Scientist: What is the target?

Colleague: A DUF1492 domain-containing protein from Peptoniphilus, possibly just one domain of it. The site is mostly helical, with hydrophobic side chains flanked by charged ones.

Scientist: The binder is a nanobody, numbered sequentially along its chain.

The target sequence is MTKKEFREIIYLDHLINSKLRLLDNLKSSRLQVKGMQLKSDVVQVSKQGNKQEDLIIRILDLEKEITKDIDKLIREKKKAKTIIDKLDGPYKVIMSMRYLECMKWEEIAYRLDYSIQAVYKIHGQALKRVE

The starting design is QVQLQESGGGLVQAGGSLRLSCTVSGRTGTRYTLGWFRQAAGKGREFVAAMLWLIGRTYHTDSVKGRFTISKDSAKNTMYLQMNSLKPEDTAVYYCAHARRFNANPSTLPVDNWGQGTQVTVSS

In silico complex, binder last:
Amino acid sequence: MTKKEFREIIYLDHLINSKLRLLDNLKSSRLQVKGMQLKSDVVQVSKQGNKQEDLIIRILDLEKEITKDIDKLIREKKKAKTIIDKLDGPYKVIMSMRYLECMKWEEIAYRLDYSIQAVYKIHGQALKRVE
Amino acid sequence: QVQLQESGGGLVQAGGSLRLSCTVSGRTGTRYTLGWFRQAAGKGREFVAAMLWLIGRTYHTDSVKGRFTISKDSAKNTMYLQMNSLKPEDTAVYYCAHARRFNANPSTLPVDNWGQGTQVTVSS
Repeated sequence: MTKKEFREIIYLDHLINSKLRLLDNLKSSRLQVKGMQLKSDVVQVSKQGNKQEDLIIRILDLEKEITKDIDKLIREKKKAKTIIDKLDGPYKVIMSMRYLECMKWEEIAYRLDYSIQAVYKIHGQALKRVE
Repeated sequence: QVQLQESGGGLVQAGGSLRLSCTVSGRTGTRYTLGWFRQAAGKGREFVAAMLWLIGRTYHTDSVKGRFTISKDSAKNTMYLQMNSLKPEDTAVYYCAHARRFNANPSTLPVDNWGQGTQVTVSS
């Protein structure tokens, strides 16, 4: 795997989290539309029904999209694990924390009791070993 | 603060079934994962199954494939683990687990909160 391919694991993880946030917002909007339907019995019920139907379609489409992205992330992490398992010492530890656990650099440094500059240096050396 | 309440453990004969429940309350967030881990006597905790709560995407370890099913009741904030065709090696304390963060690799799930555990004993 290349440096770019490892970086894509992190991008895909962030993308999934962004889509989960959007999904949560859409589900909250559907509850607001449903609440309006309960307060109004006549013409507004017809309008609310169409709006709620549109939100349901968007929610279902987004859920399918997130599921596909998660399946892709699982596959990419399996590839990365095979490569990372061939490393040893601090290279294996940092690469696992970063790309298998998707841990932030600051948290990696904190848990290992390393400076962030040391983490970046070891990471750069690990990438050379897997190219 | 998140609180987890497990129930449903007990003694069962091999080949039997149990259903575990985990009710979650408190400040869970919306993008959380709930899971089941188990710990046999003298061993470490191992991953069993998990669910990304918002979308219901489920995960399970290979050793429970086809035998265990994870599900939810969103109205009750409750996750279930249906355990069928139980074997003596399934004997363990089963823990409900809550993680605030998404992680697609459930074997490395960074658990934020644990339940008290419920004993499952499968007799031969």

How do they meet?

Colleague: The structures and binding changes here all come from computer prediction, not the lab. The binder's Leu52, Leu54, Tyr59 and Phe102 cover a hydrophobic patch that includes the target's Leu20, Leu23, Ile70 and Ile74, while binder Arg57 forms a salt bridge with target Asp71.

Scientist: Is the R31K/N103Q variant predicted to bind more or less tightly than the start?

Colleague: About equally, so the start remains the working design. In CDR1, Lys31 keeps arginine's contact with target Arg21 but loses Leu20. In CDR3, Gln103 gains a hydrogen bond to the backbone of target Glu101, which asparagine only grazes. These small changes may offset each other.

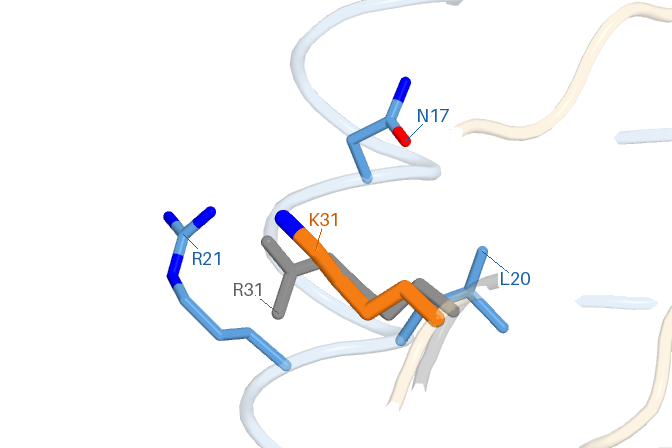
R31K near Asn17, Leu20 and Arg21, with the old side chain gray, the new one orange and target residues blue. In every panel, a dashed line is a polar contact in that particular model; the text counts only contacts that most of the models share.

Scientist: Would you expect T30G/R31N to destabilise the complex?

Colleague: No, it is likely stabilised, and this becomes the working design. Gly30 hydrogen-bonds to target Asp24 through its backbone, replacing threonine's contacts there. Asn31 rests against target Leu20 and Asp24 and removes a positive charge beside Arg21. Binder Phe102 also gains a backbone hydrogen bond to target Asn17. Either mutation could be responsible.

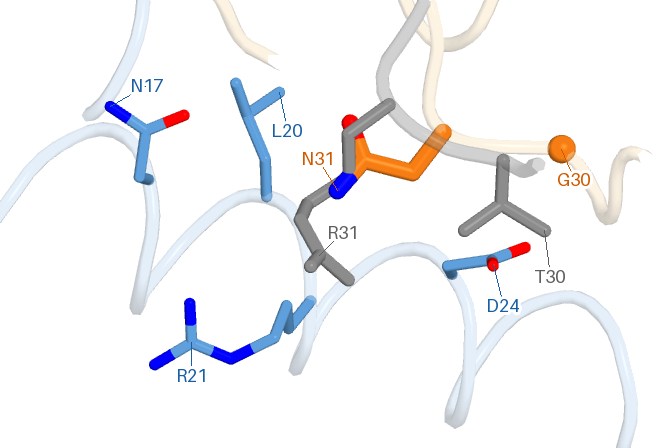
T30G and R31N near target Asn17, Leu20, Arg21 and Asp24.

Scientist: How does L52Y/N103K change the predicted affinity?

Colleague: It probably lowers it. In CDR2, the larger Tyr52 contacts target Ile70 instead of Leu20. Lys103 loses the hydrogen bond that asparagine makes to target Lys77 and finds no stable partner, perhaps because two lysines repel.

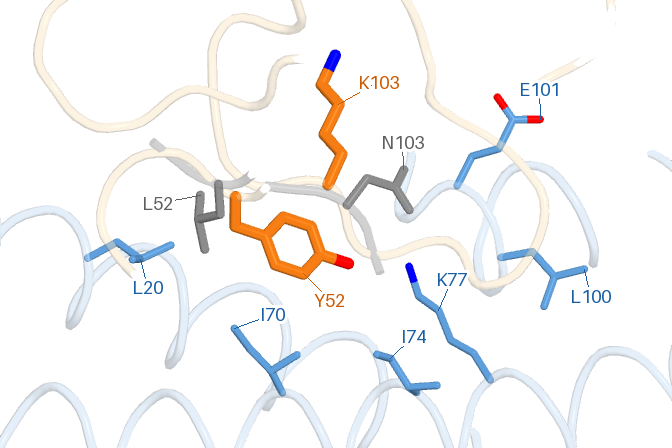
L52Y and N103K with target Leu20, Ile70, Lys77 and Glu101.

Scientist: Does L54Q/I55F strengthen or weaken the modelled complex?

Colleague: It weakens it greatly, leaving no reliable binding arrangement. The binder's Leu54 normally nestles against target Leu20, Leu23, Asp24 and Lys27, while Ile55 only brushes the surface. Polar glutamine may suit that partly greasy spot poorly, though the bulky phenylalanine could also interfere.

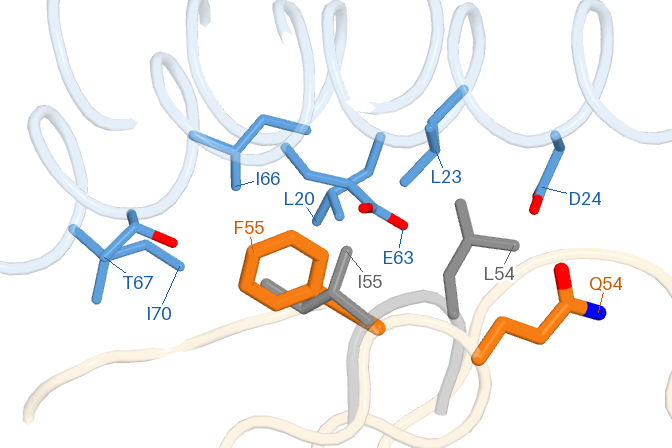
L54Q and I55F beside target Leu20, Leu23, Ile66 and Ile70.

Scientist: True or false: G30P/R101K is expected to favor binding.

Colleague: False; it is expected to disfavor it strongly. Pro30 touches target Asp24 but loses glycine's backbone hydrogen bond, and proline has no amide hydrogen to donate. The binder's Arg101 forms a salt bridge with target Asp13, which lysine hardly reaches despite carrying the same charge.

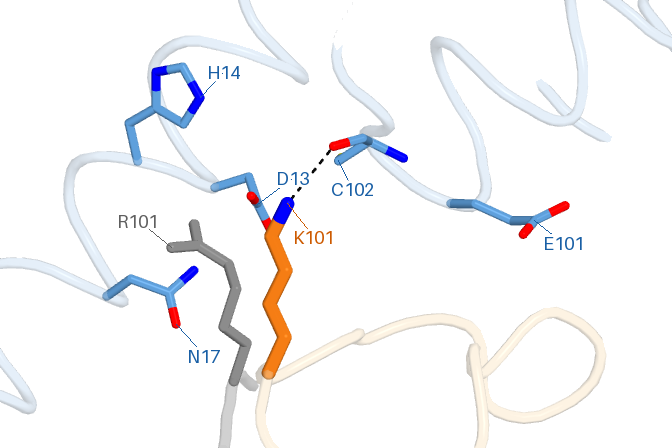
R101K near target Asp13, Asn17 and Glu101.

Scientist: Is the binder predicted to do better with L54I/I55G?

Colleague: No, far worse, and its placement becomes uncertain. Isoleucine is as hydrophobic as leucine but branches closer to the backbone, so it may fit poorly against target Leu20 and Leu23. Glycine could also loosen CDR2.

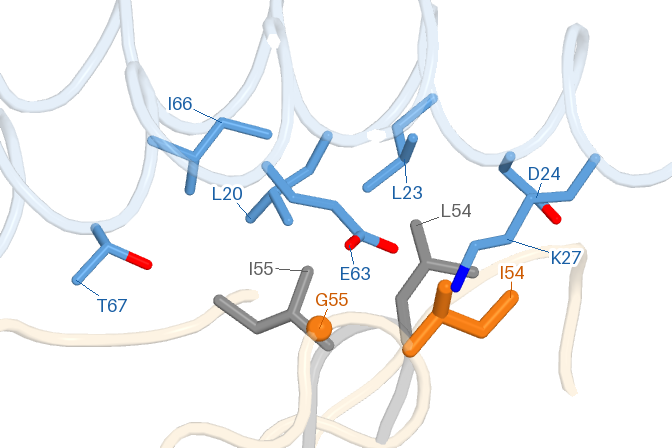
L54I and I55G, laid onto the earlier design's pose, near target Leu20, Leu23 and Ile66.

Scientist: Should L54A/N105D bind more or less tightly than the working design?

Colleague: Much less tightly, by prediction. Ala54 keeps the backbone hydrogen bond to target Lys27 but loses all of leucine's packing, which suggests that this bond alone is not enough. Asp105, like the asparagine it replaces, only skims target Lys77, though its charge may still matter.

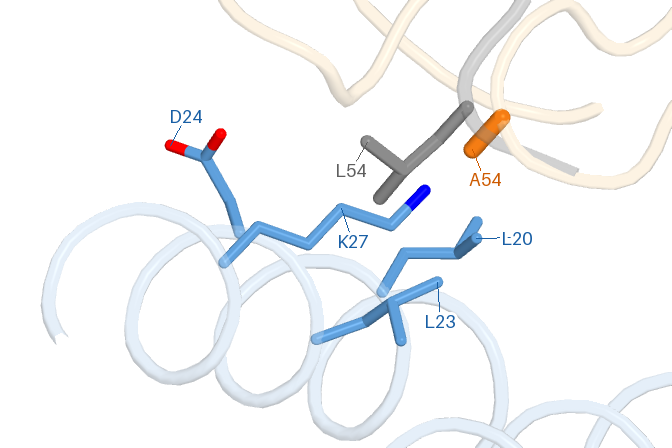
L54A facing target Leu20, Leu23, Asp24 and Lys27.

Scientist: Would you expect G30F/T108V to destabilise the complex?

Colleague: Yes, likely by a lot. Phe30 spreads over target Leu20, Arg21 and Asp24, but glycine's hydrogen bond disappears, as does the one from binder Phe102 to target Asn17. Val108 touches target Glu101 much as threonine does. The ring may buy its contacts by displacing the loops.

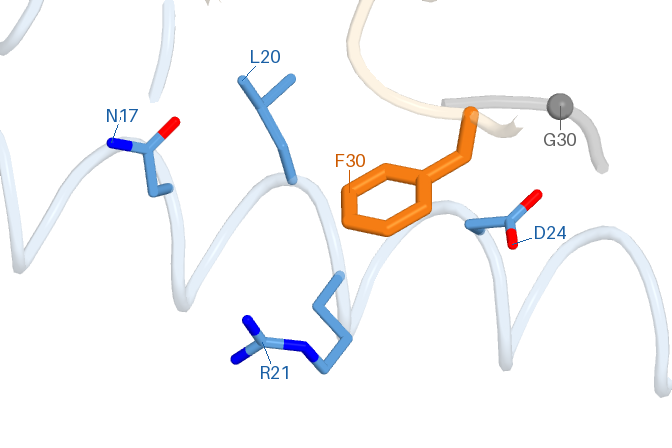
G30F near target Asn17, Leu20, Arg21 and Asp24.

Scientist: What does G30I/R101Q do to affinity?

Colleague: It probably lowers it sharply, and no dependable pose emerges. Isoleucine adds bulk where the binder's backbone approaches target Asp24, and neutral glutamine cannot replace the salt bridge to target Asp13. Either could contribute.

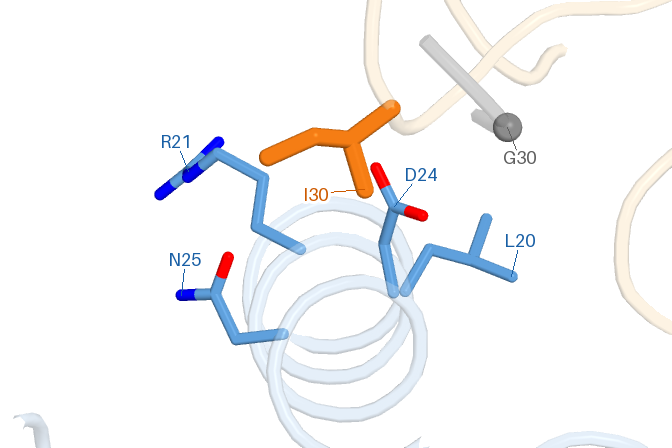
G30I, laid onto the earlier design's pose, near target Leu20, Arg21 and Asp24.

Scientist: Does L54R/R101H strengthen or weaken the complex?

Colleague: It is predicted to weaken it severely, with no trustworthy placement. Arginine brings charge to leucine's spot beside target Leu23 and Lys27. Histidine, shorter and mostly neutral, is presumably a poor partner for target Asp13.

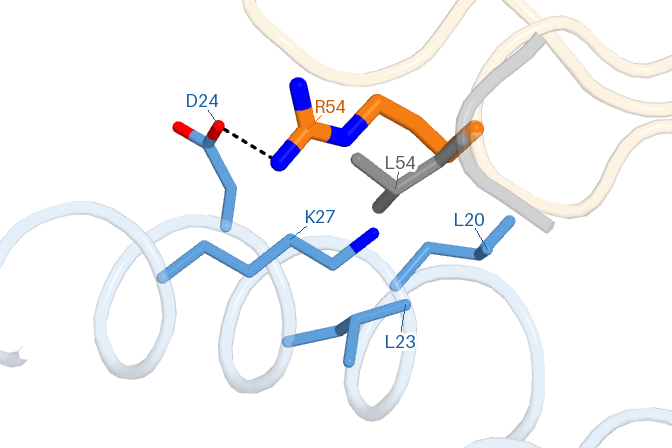
L54R near target Leu20, Leu23, Asp24 and Lys27.

Scientist: True or false: G30N/R57I should favor binding.

Colleague: False; the prediction goes against it. Asn30 scarcely meets target Asp24, and binder Asn31 loses its packing on Leu20 and Asp24. In CDR2, Ile57 trades arginine's contact with target Ile70 and its salt bridge to Asp71 for a contact with Thr67. Both loops appear to lose some grip.

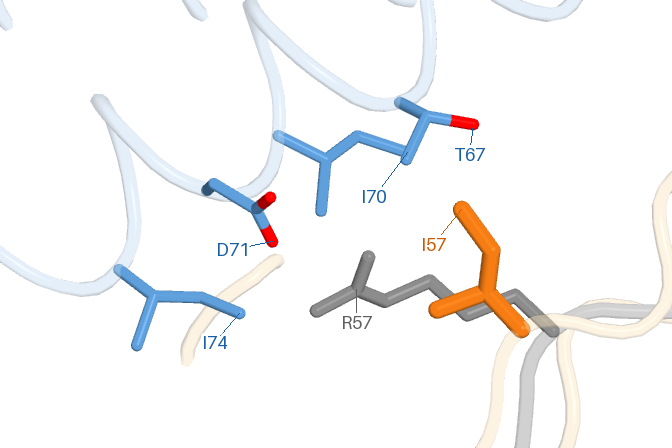
R57I near target Thr67, Ile70, Asp71 and Ile74.

Scientist: Does the modelled binding improve with L54S/A104S?

Colleague: No, it is much worse, and the binder has no convincing position. Both mutations put small polar groups where nonpolar ones pack: Leu54 against target Leu20 and Leu23, and Ala104 against target Leu73 and Lys77. Lost hydrophobic contact is a plausible cause.

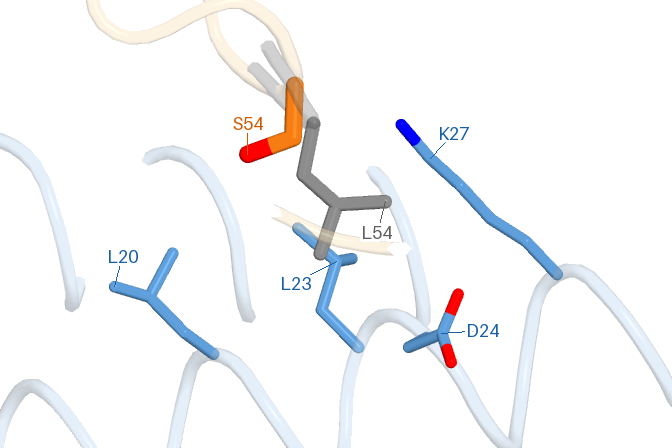
L54S beside target Leu20, Leu23, Asp24 and Lys27.

Scientist: Is N31R/R57I expected to bind more or less tightly?

Colleague: Far less tightly, with no pose firm enough to interpret. Arginine returns a positive charge near target Arg21, where Asn31 lies against Leu20 and Asp24, and isoleucine again cannot pair with target Asp71. This variant alone cannot separate the two.

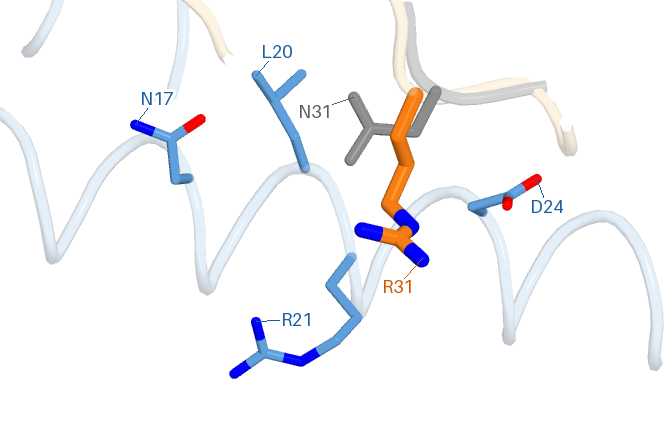
N31R near target Asn17, Leu20, Arg21 and Asp24.

Scientist: Would you expect N31R/R57Y to destabilise the complex?

Colleague: No, it is likely stabilised, and it becomes the working design. Tyr57 lies across target Thr67, Ile70, Asp71 and Ile74, replacing the salt bridge to Asp71 with a hydrogen bond. Arg31 forms a salt bridge with target Asp24, despite sitting near Arg21. Binder Ile55 and Tyr59 gain packing, although Gly30 loses its hydrogen bond.

Only position 57 differs from the previous variant, so tyrosine is clearly preferred to isoleucine there, probably because it offers both a broad ring and a polar tip. Whether Arg31 itself helps remains open.

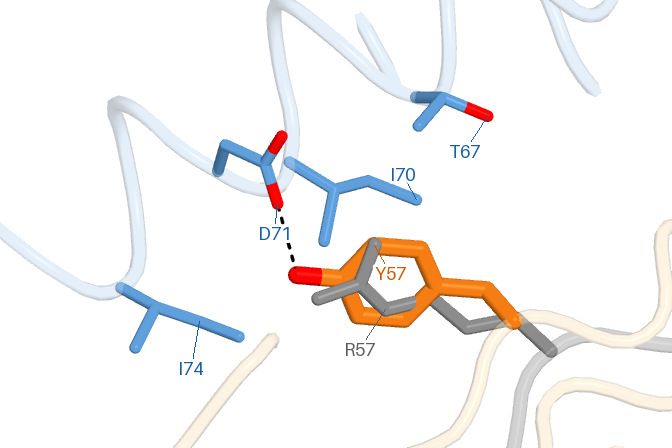
R57Y against target Thr67, Ile70, Asp71 and Ile74.

Scientist: How does L52W/L54Q change affinity?

Colleague: It probably lowers it a great deal, and the pose becomes unreliable. Both of the binder's leucines normally contact target Leu20. Tryptophan may crowd that area, while glutamine removes hydrophobic surface.

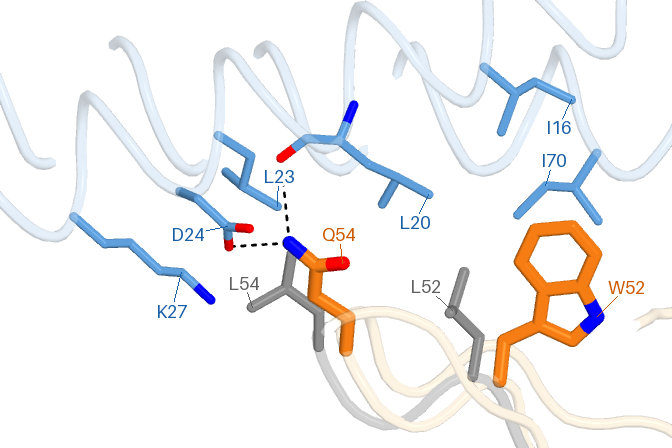
L52W and L54Q near target Ile16, Leu20, Leu23 and Ile70.

Scientist: Does L52W/P106E strengthen or weaken the modelled complex?

Colleague: It weakens it greatly. Trp52 reaches target Ile16 and Ile70 as well as Leu20, but Glu106 loses proline's packing on target Lys77 and Lys78, with no lasting contact despite the opposite charge. Binder Arg101 also loses its bonds to target Asp13 and Glu101. Extra bulk or the loss of proline's rigidity may shift CDR3.

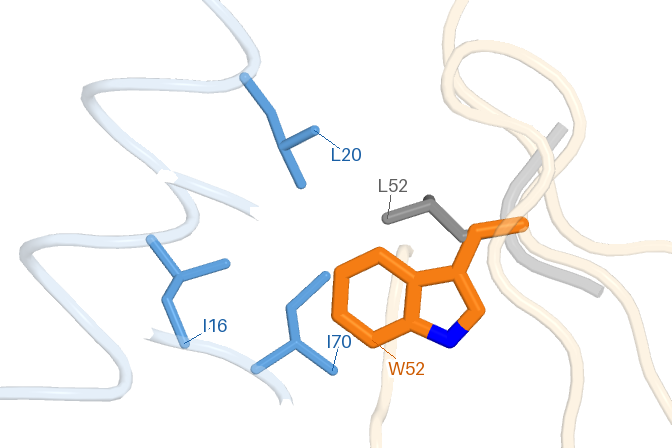
L52W among target Ile16, Leu20 and Ile70.

Scientist: True or false: N103D/S107T is predicted to favor binding.

Colleague: False; it strongly disfavors it. Asp103 gains a salt bridge to target Lys77 but loses asparagine's hydrogen bond to the backbone of target Glu101, which a carboxylate cannot donate. Binder Arg101 and Phe102 each lose a hydrogen bond too, and Thr107 gives up serine's faint contact with target Lys81. One new ion pair apparently cannot replace that network.

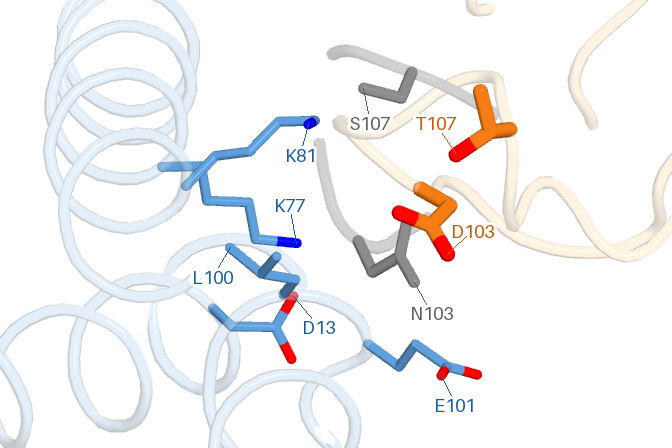
N103D and S107T near target Asp13, Lys77, Lys81 and Glu101.

Scientist: Which design comes out best overall?

Colleague: The one carrying T30G and R57Y, with position 31 back to arginine. It is predicted to bind far better than the start, with a confidently modelled interface.

Its sequence is QVQLQESGGGLVQAGGSLRLSCTVSGRTGGRYTLGWFRQAAGKGREFVAAMLWLIGYTYHTDSVKGRFTISKDSAKNTMYLQMNSLKPEDTAVYYCAHARRFNANPSTLPVDNWGQGTQVTVSS

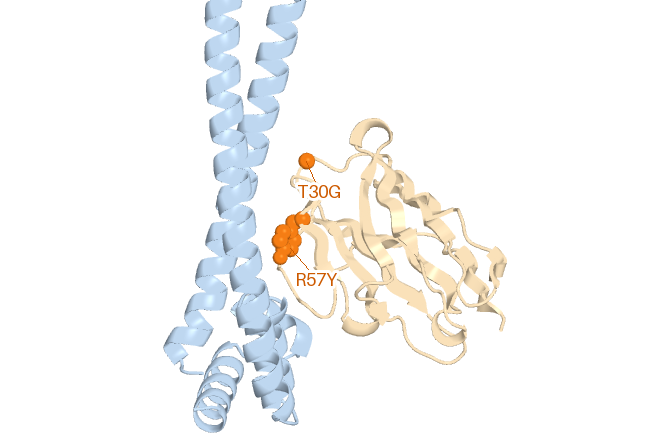
The whole final complex, with the target pale blue, the binder pale orange and side chains that differ from the start as orange spheres.

Scientist: So what does this target want from a binder?

Colleague: The predictions favor a closely fitted hydrophobic center with polar contacts around it. The binder's Leu52 and Leu54 cover target Leu20, Phe102 meets Ile16 and Ile70, and Tyr57 spans the neighboring hydrophobic surface while hydrogen-bonding to Asp71. At the edges, they favor binder Arg101 for target Asp13, Asn103 for the Glu101 backbone and Pro106 against Lys77 and Lys78. Position 30 does best as glycine, and position 31 accommodates asparagine or arginine beside target Asp24.

They argue against replacing Leu54 or Arg101, even conservatively, and against large rings at 52, bulk at 30, isoleucine at 57 or charge at 103. Because the mutations come in pairs, those warnings are inferences, firmest where a position repeatedly fares poorly, as 54 does.